# Swapping Side Chains on a Minibinder for an S24 Family Peptidase

The target is an S24 family peptidase from *Mucilaginibacter*, shown here as a sequence that may be one domain of the protein. S24 peptidases are generally known for cutting peptide bonds with a serine-lysine pair. The binder is a 71-residue minibinder made of short helices and a loop-rich tail.

Target sequence: MAVPTRVSKATDGIPMYEISATASGLEVYNDINDMQAVGRMNFPGIEDCDFALPVWGHSMYPYLENGCWVALKIIHDKKILPGEVYYIEWGDYRMYKRLLQSSNPEEVVAHSDNTTEMVGNQLKYAPFTIKIADIKKLCLVKDIHKKHNH

Starting binder, the first parent sequence: SEEEELRELLKKVPGLSPSEVENIISIVKNNPEAIRELIEALKKKPDSIRIVRKIIFDLIDGGPPVKVFDN

The predicted pose of the binder on its target:
């Protein structure tokens, strides 16, 4: 008996999007689905993912390395699994963070795995609290595609 | 306090909504160096939403900037 897969394009994989450094930073941008794919990611285990994005920056090192690609599953009901890593669109910002439980159930703590970089005697990537209701897009990181450095 | 000084400076920046001001405060409240950097930047350019957002973007190590307010 064939079971329909959630992935409509099991042979095609999921679209990979590269958010270009916009020419001006002044254009309206409010939905990743309006972007054009630059390729497709097709690995076992990502059939329930929706799209892939590159990792930028260093705040989630060593878990996410700059230049990796991540397979993302859109979370529509904003149900957060504490301790998991998410792509988040919140206010005017886009980021990858590990979301930790807050004592306030309407909030989460955005935690950066890189706890070794300092500015003076402070963490460079200090944790902060965000209201779940203020999250515009929430996607679970389901898989990480890294290149070997040989 | 430096946090209250920063909040008052941020309120005067054209284009920052009250909710964005509080989001910025949430990001920096446990980071005295970031608070100081923002205060110094706003003393030099009190009306620059761009300088505020650049500092915040660097702090959260965010992805490419999202255009929200200007054409």
């Amino acid at each position: 008996m064939a079971v329909p897969t959630r992935v409509s394009k099991a042979t095609d994989g999921i679209p990979m999007y590269e958010i270009s450094a916009t020419a001006s930073g002044l254009e309206v941008y409010n939905d990743i689905n309006d972007m054009q794919a630059v390729g497709r990611m097709n690995f076992p285990g990502i059939e329930d993912c929706d799209f892939a994005l590159p990792v930028w920056g260093h705040s989630m090192y060593p878990y996410l390395e700059n230049g990796c690609w991540v397979a993302l599953k859109i979370i529509h009901d904003k149900k957060i699994l504490p301790g998991e890593v998410y792509y988040i669109e919140w206010g005017d910002y886009r980021m990858y963070k590990r979301l930790l439980q807050s004592s306030n159930p309407e909030e989460v703590v955005a935690h950066s795995d890189n706890t070794t970089e300092m500015v003076g005697n402070q963490l460079k990537y200090a944790p902060f609290t965000i209201k779940i209701a203020d999250i515009k897009k929430l996607c679970l990181v389901k898989d990480i595609h890294k290149k070997h450095n040989h | 306090s430096e946090e209250e000084e920063l909040r008052e400076l941020l309120k005067k920046v054209p284009g920052l909504s009250p909710s964005e001001v509080e989001n910025i405060i949430s990001i920096v409240k446990n980071n005295p160096e970031a608070i100081r950097e923002l205060i110094e930047a706003l003393k030099k350019k009190p009306d620059s939403i761009r300088i505020v957002r650049k500092i915040i973007f660097d702090l959260i190590d965010g992805g490419p900037p999202v255009k929200v307010f200007d054409n």

The site poses a mixed chemical problem. Its strands present a greasy, aromatic patch (W90, Y93, M95 and F128 of the target), but charged residues sit close by: the acids E89, D92 and E107, and the bases R94, K97 and K131. Beside the patch, a loop at G57, H58 and S59 offers polar backbone groups. A binder has to cover the patch without stranding charge or leaving polar groups unpaired.

In the starting model, the binder's helix 2 laid N23 and I27 on the target's W90, while helix 4 placed I56 and I60 against Y93. The tail after helix 4 ran from D61, near the G57 to S59 loop, to V66 and F69, near D92.

Every structure and every outcome below was computed, not measured. Each trial made one or more swaps in the parent sequence, the best design so far. A variant predicted to be better became the new parent; otherwise the parent stayed the same.

## Trial 1: N23E

This trial put glutamate in place of asparagine at binder position 23, on helix 2. The variant ranked far lower than the parent sequence, which was kept. N23 had rested against the target's W90, a neutral polar side chain beside an aromatic one. The model gave E23 no reliable placement, so its new contacts cannot be read. A likely reason for the large predicted loss is that a full negative charge is harder to settle against an aromatic ring than a neutral amide.

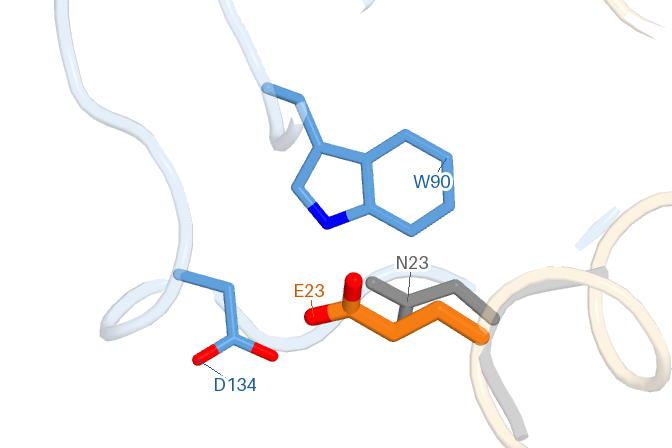
N23E laid onto the earlier design's pose, with the old side chain in gray, the new one in orange, and the target's W90 and D134 in blue. In every panel, a dashed line is a polar contact in that particular model; the discussion ignores those that don't recur across predictions.

## Trial 2: K67F

Here the swap fell in the binder's tail, where lysine 67 became phenylalanine. It was predicted to be neutral, and the parent sequence stayed. K67 had only grazed the target's V28 and Y29; F67 made similarly light contact with Y29 and D92. Meanwhile the neighboring V66 and F69 lost their contacts with D92. Perhaps the added aromatic surface did too little to outweigh those losses.

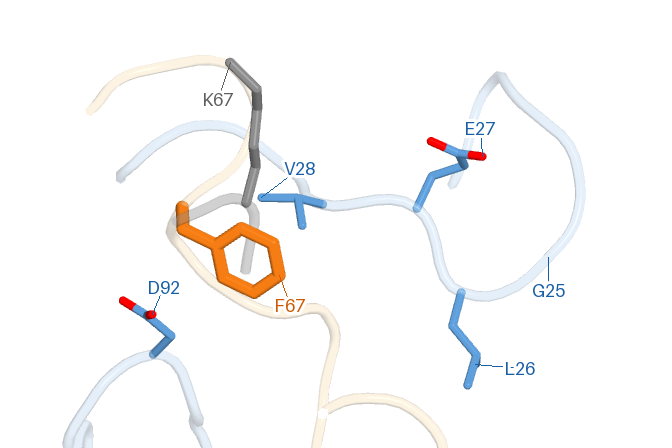
K67F in the binder's tail, near the target's G25, L26, E27, V28 and D92.

## Trial 3: N23M/I60W

Two swaps came together, methionine at position 23 on helix 2 and tryptophan at position 60 on helix 4. The pair was computed to be strongly unfavorable, so the parent sequence was unchanged. N23 had touched W90. I60 had sat among the target's Y93, M95 and F128, and its backbone had hydrogen-bonded to K97. Neither new side chain was placed with confidence. Tryptophan is much bulkier than isoleucine and may not have fitted that space, but the trial cannot divide the blame between the two swaps.

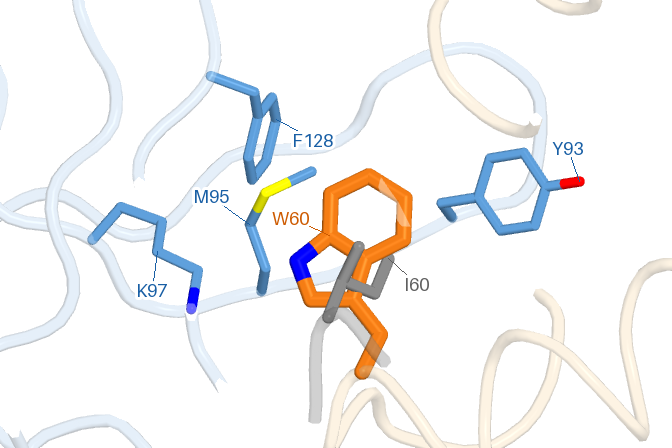
I60W on helix 4, facing the target's Y93, M95, K97 and F128.

## Trial 4: E20I

Glutamate 20, on helix 2, was exchanged for isoleucine. The variant ranked lower, and the parent sequence carried on. The result is instructive because E20 lay close to the target's D92, where two negative charges should repel. Removing one of them might have been expected to help. The model could not place I20 reliably, and the contacts do not explain the predicted loss.

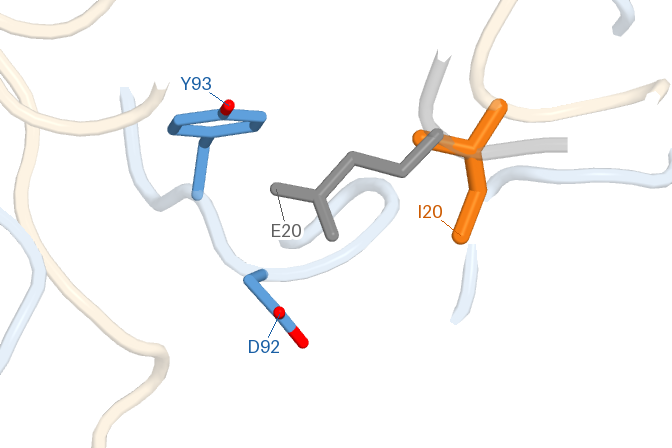
E20I on helix 2, near the target's D92 and Y93.

## Trial 5: N23D/S26Q

Both swaps in this trial were on helix 2: aspartate at position 23 and glutamine at position 26. Together they were predicted to be deleterious, and the parent sequence was retained. N23 had covered part of W90, and the side chain of S26 had hydrogen-bonded to the backbone of the target's T129. Neither replacement had a dependable position in the model. Aspartate is nearly the same size as asparagine but adds a negative charge, which may again have suited W90 poorly; the share due to S26Q is unknown.

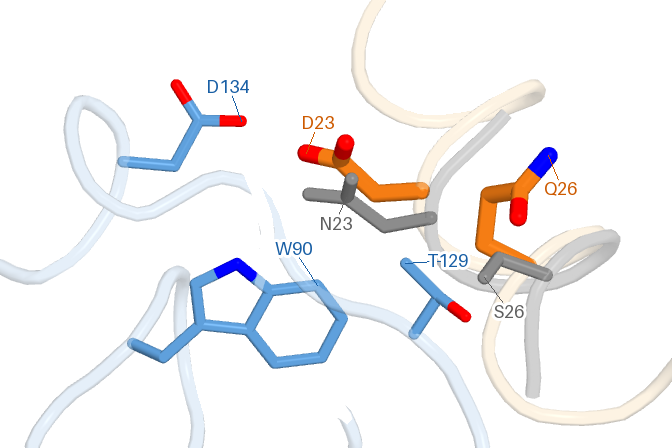
S26Q and N23D laid onto the earlier design's pose, near the target's W90, T129 and D134.

## Trial 6: I24V/D61E

This trial combined valine at position 24 on helix 2 with glutamate at position 61, in the loop after helix 4. The variant was predicted to destabilize the complex relative to the parent sequence, which remained in place. Position 24 had only light contact with the target's Y93 before and after. D61 had touched G57, S59 and Y125, and its side chain had hydrogen-bonded to the backbones of H58 and S59 and to the S59 side chain. E61 kept the H58 bond and gained one to Y125, but lost its links to S59. The longer acid probably matched this loop less well, although the swaps were not separated.

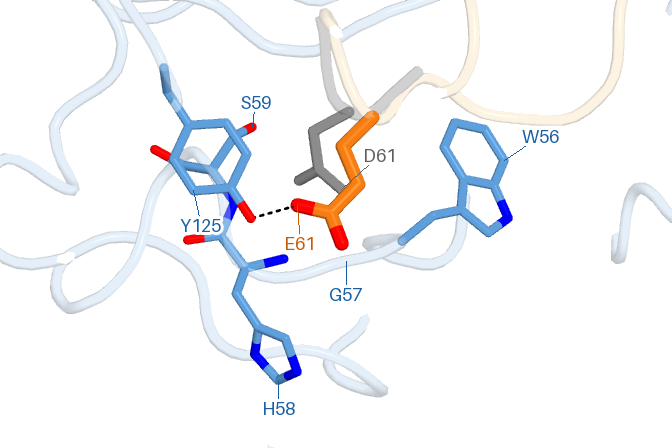
D61E in the loop after helix 4, near the target's W56, G57, H58, S59 and Y125.

## Trial 7: R53N/I60E

Two helix 4 positions changed, arginine 53 to asparagine and isoleucine 60 to glutamate. The result was a large predicted loss, and the parent sequence stood. R53 had formed a salt bridge with the target's D92, which neutral asparagine cannot do. I60 had filled the space by Y93, M95 and F128. Neither new residue was confidently positioned. Burying an acid among greasy side chains is usually costly, so I60E is a plausible contributor, but the trial does not isolate it.

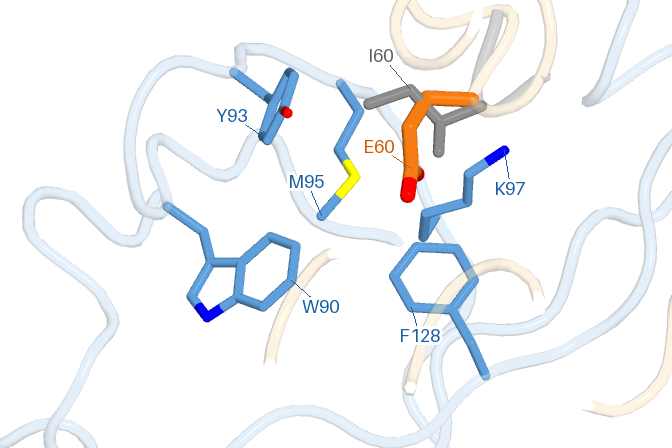
I60E laid onto the earlier design's pose, near the target's W90, Y93, M95, K97 and F128.

## Trial 8: S26R/V66L

Arginine replaced serine 26 on helix 2, and leucine replaced valine 66 in the tail. The pair ranked higher, and both swaps were carried forward in a new parent sequence. R26 kept the side-chain hydrogen bond to the backbone of T129, added one to the T129 side chain, and formed a salt bridge with the target's E107, despite lying near the like-charged K131. L66 touched Y29, E89, D92, Y93 and R94, where V66 had reached only D92 and R94, and its backbone paired with that of D92. Longer side chains with more to hold may explain the gain, though credit cannot be assigned to either one.

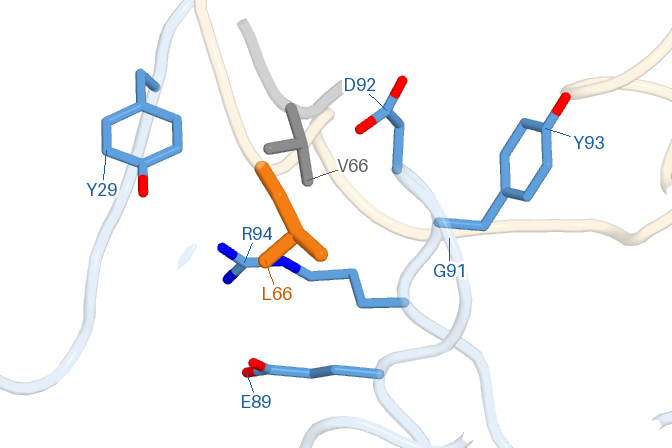
V66L in the binder's tail, near the target's Y29, E89, G91, D92, Y93 and R94.

## Trial 9: D58L/D61T

Leucine went in at position 58, near the end of helix 4, and threonine at position 61 just beyond it. This variant was computed to be unfavorable against the new parent sequence, which was kept. D58 had lightly touched the target's K124 and Y125; L58 brushed only Y125. T61 kept backbone pairing with H58 and S59 but lost the acid's side-chain bonds. The binder also moved: I60 gained a backbone hydrogen bond to S59 but left F128, G63 lost its backbone pairing with R94, and P64 left I19. Losing the carboxylate at position 61 is a reasonable suspect, but not a proven one.

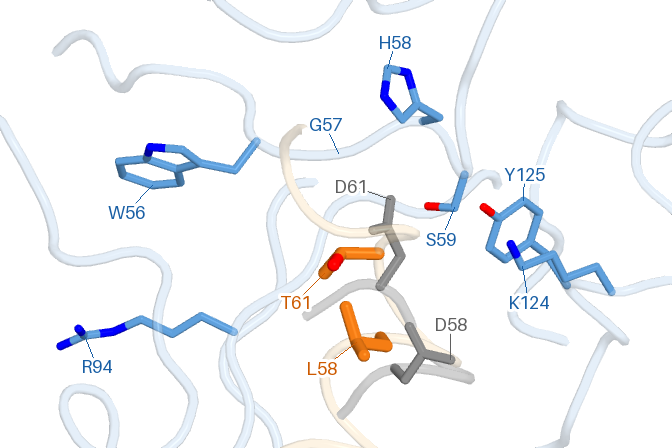
D61T and D58L, near the target's W56, G57, H58, S59, R94, K124 and Y125.

## Trial 10: I24L/L66V

Position 24 on helix 2 took leucine, while position 66 in the tail went back to valine. The variant ranked lower, leaving the parent sequence as it was. L24 made fuller contact with the target's Y93 than I24 had. V66 held on to E89, D92 and R94 and its backbone pairing with D92, but no longer reached Y29 or Y93. Its neighbor P65 gained contact with E27 and a backbone hydrogen bond to R94. The smaller side chain at position 66 may have cost more than these gains returned.

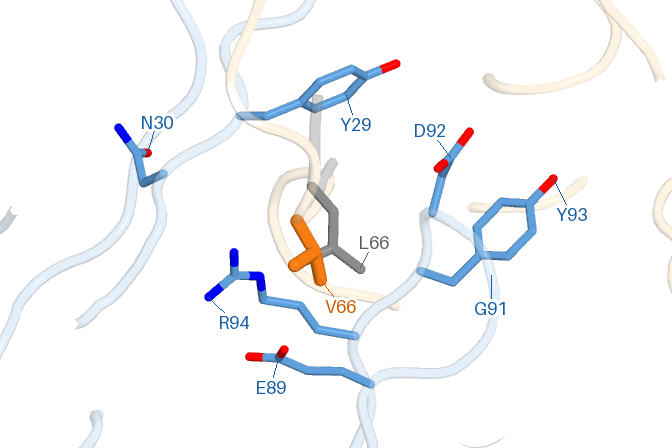
L66V in the binder's tail, near the target's Y29, N30, E89, G91, D92, Y93 and R94.

## Trial 11: I24V/K67W

This trial joined valine at position 24 to tryptophan at position 67 in the tail. No real change was predicted, so the parent sequence continued. Position 24 made slight contact with Y93 either way. K67 had just reached the target's D92, whereas W67 lay against both D92 and Y93. The extra aromatic contact brought no predicted benefit, and the contacts do not show why.

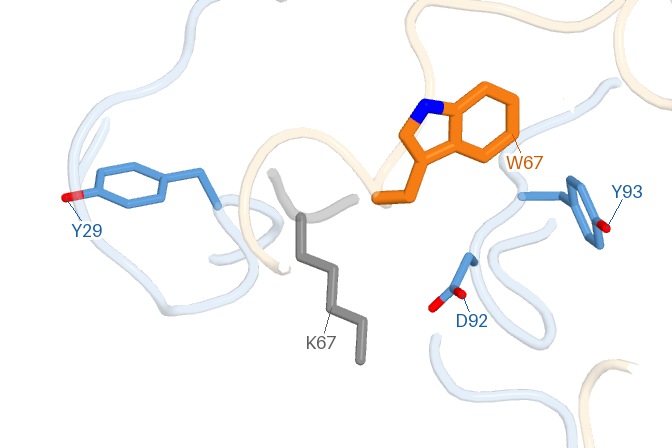
K67W in the binder's tail, near the target's Y29, D92 and Y93.

## Trial 12: P32R/L66A

Proline 32, at helix 3, became arginine, and leucine 66 became alanine. The two swaps were predicted to be deleterious, and the parent sequence held. P32 had rested on the target's Q122; R32 found no lasting partner. A66 lost every steady contact that L66 had made, including the backbone pairing with D92. The binder shifted, and P64 came away from I19. Alanine's small side chain probably left the tail poorly anchored, but P32R may also have contributed.

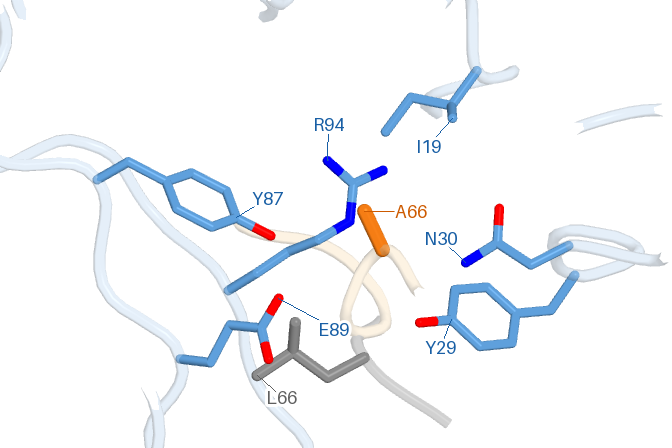
L66A on the new pose with the old binder laid over it, near the target's I19, Y29, N30, Y87, E89 and R94.

## Trial 13: R26K/E33D

Lysine was placed at position 26 on helix 2 and aspartate at position 33 on helix 3, so both charges kept their sign. Even so, the variant ranked far lower, and the parent sequence was not replaced. K26 kept the salt bridge to the target's E107 and the nearby like charge of K131, but lost both hydrogen bonds to T129. D33, one carbon shorter than E33, had a weaker hold on V119. Lysine's single amine can make fewer hydrogen bonds than arginine's larger charged group, which may account for part of the loss.

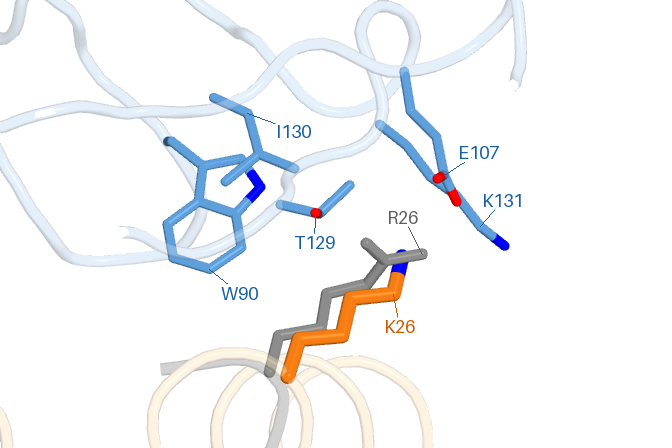
R26K on helix 2, near the target's W90, E107, T129, I130 and K131.

## Trial 14: F69Y

Phenylalanine 69, near the binder's C-terminal end, became tyrosine. The swap was predicted to be neutral, and the parent sequence stayed. F69 had no lasting contact in this parent, and Y69 only skimmed the target's D92. Elsewhere, I60 lost its contact with M95. The added hydroxyl apparently found little to do at this edge of the interface.

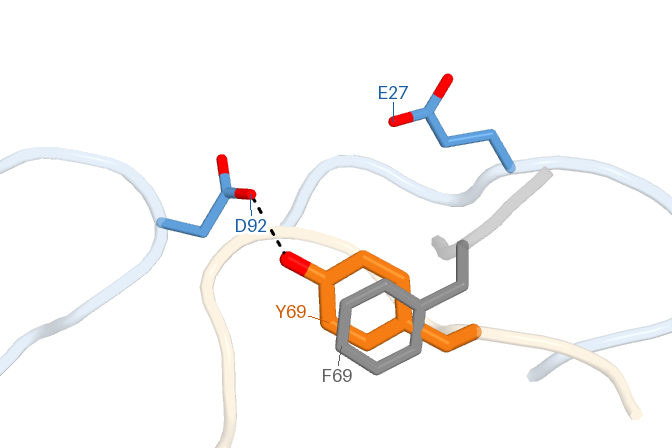
F69Y near the binder's C-terminal end, close to the target's E27 and D92.

## Trial 15: N23G/L66K

Glycine replaced asparagine 23 on helix 2, and lysine replaced leucine 66 in the tail. Together they were predicted to destabilize the complex, and the parent sequence was kept. G23 no longer covered W90 and only brushed the target's G25 and L26. K66 ended up against Q122, far from its former partners, because the whole binder settled in a different arrangement. Losing a side chain at one position and a greasy one at the other could both have mattered.

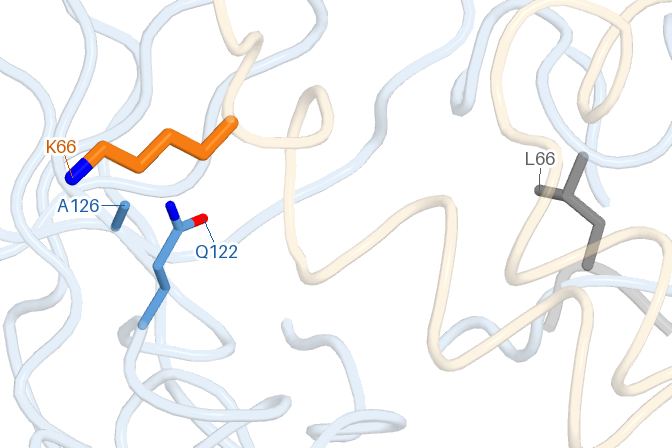
L66K on the new pose with the old binder laid over it, near the target's Q122 and A126.

## Trial 16: I35R/K67S

Arginine took position 35 on helix 3, and serine took position 67 in the tail. The variant was computed to be favorable, and both swaps passed into a new parent sequence. Position 35 had no steady target contact before or after. S67 was different: its side chain hydrogen-bonded to the target's D92, and its backbone to Y29, where K67 had only grazed D92. A small polar side chain may suit this spot, but I35R could have contributed in ways the contacts do not show.

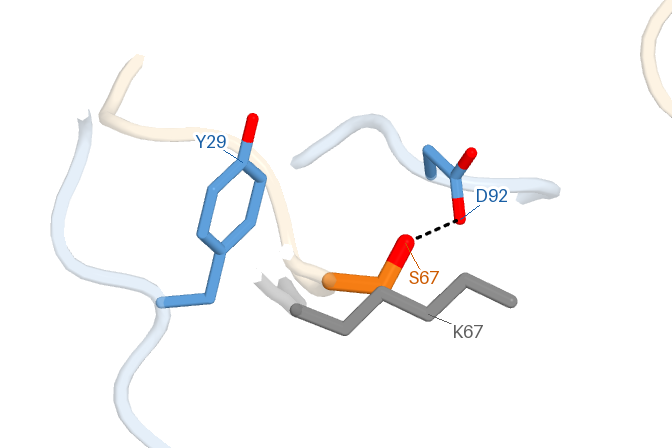
K67S in the binder's tail, near the target's Y29 and D92.

## Trial 17: K54E

On helix 4, lysine 54 was exchanged for glutamate. The swap gave a predicted gain and was carried into a new parent sequence. Neither K54 nor E54 touched the target. Changes appeared elsewhere: D61 gained a hydrogen bond to Y125, the backbones of L66 and S67 each gained one to D92, and E20 no longer sat close to D92. As the only swap, K54E earns the credit, but the contacts do not reveal how a residue away from the interface produced these effects.

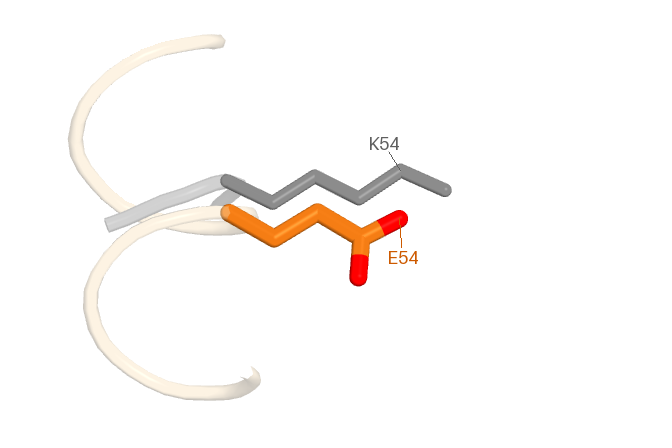
K54E on helix 4, where no target residue is close enough to be drawn.

## Trial 18: I27L

Isoleucine 27, on helix 2, became leucine, an isomer with its branch one carbon farther out. The variant ranked far lower, and the parent sequence remained. I27 had touched the target's W90, Y93 and F128; L27 kept only F128. R26 lost its contact with W90 and its bond to the T129 backbone, and N31 lost its bond to the K124 backbone. R53 regained a salt bridge with D92, but E20 came back near that same acid. The difference in shape is the likeliest cause, since size and greasiness hardly changed.

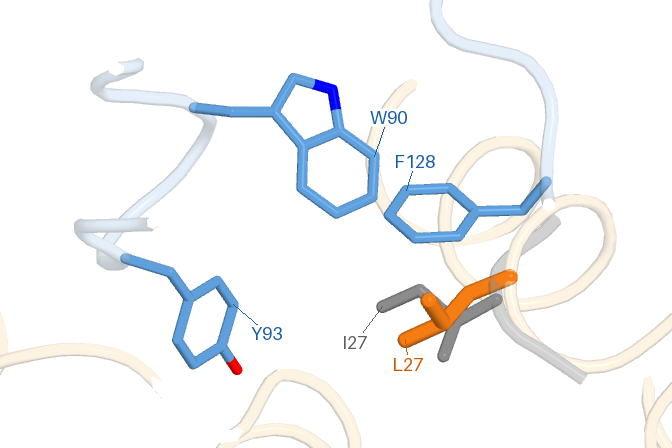
I27L on helix 2, near the target's W90, Y93 and F128.

## The final sequence

The best design was the parent sequence reached with K54E. It carried S26R, V66L, I35R, K67S and K54E, and it ranked far higher than the starting binder.

Final binder: SEEEELRELLKKVPGLSPSEVENIIRIVKNNPEARRELIEALKKKPDSIRIVREIIFDLIDGGPPLSVFDN

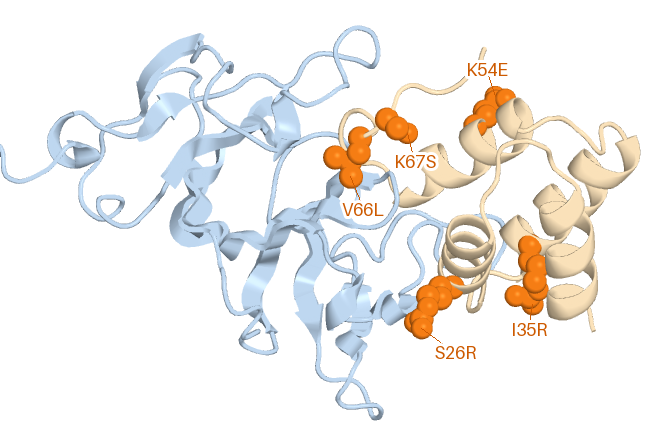
The whole final complex, with the target in pale blue, the binder in pale orange, and the side chains that differ from the start shown as orange spheres.

## What this target wants from a binder

The predictions favor a greasy, well-shaped core over the target's W90, Y93, M95 and F128. Isoleucine at position 27 is the best-supported part of it, since even leucine brought a large predicted loss. Isoleucine at position 60 also looks important: tryptophan and glutamate both fared badly there, though each came with another swap. Asparagine is favored at position 23, beside W90. Glutamate alone was much worse, and aspartate, methionine and glycine all appeared in losing pairs.

Around that core, the predictions favor side chains matched to their polar partners. Arginine at position 26 can serve both E107 and T129, and lysine looked like a poor substitute, with the caveat that E33D came with it. Aspartate at position 61 suits the H58 and S59 loop; glutamate and threonine were each in losing pairs. Leucine at position 66 appeared in a winning pair, while valine, alanine and lysine there all appeared in losing ones. Position 67 is more forgiving: phenylalanine was neutral, tryptophan was neutral alongside I24V, and serine was part of a gain.

The things to avoid are new acids against W90, bulk or charge in the space held by I60, and a shortened or charged side chain at position 66. Two results also urge caution. Removing E20's apparent repulsion with D92 did not help, and K54E helped without touching the target. Contacts are a useful guide to this site, but not a complete one.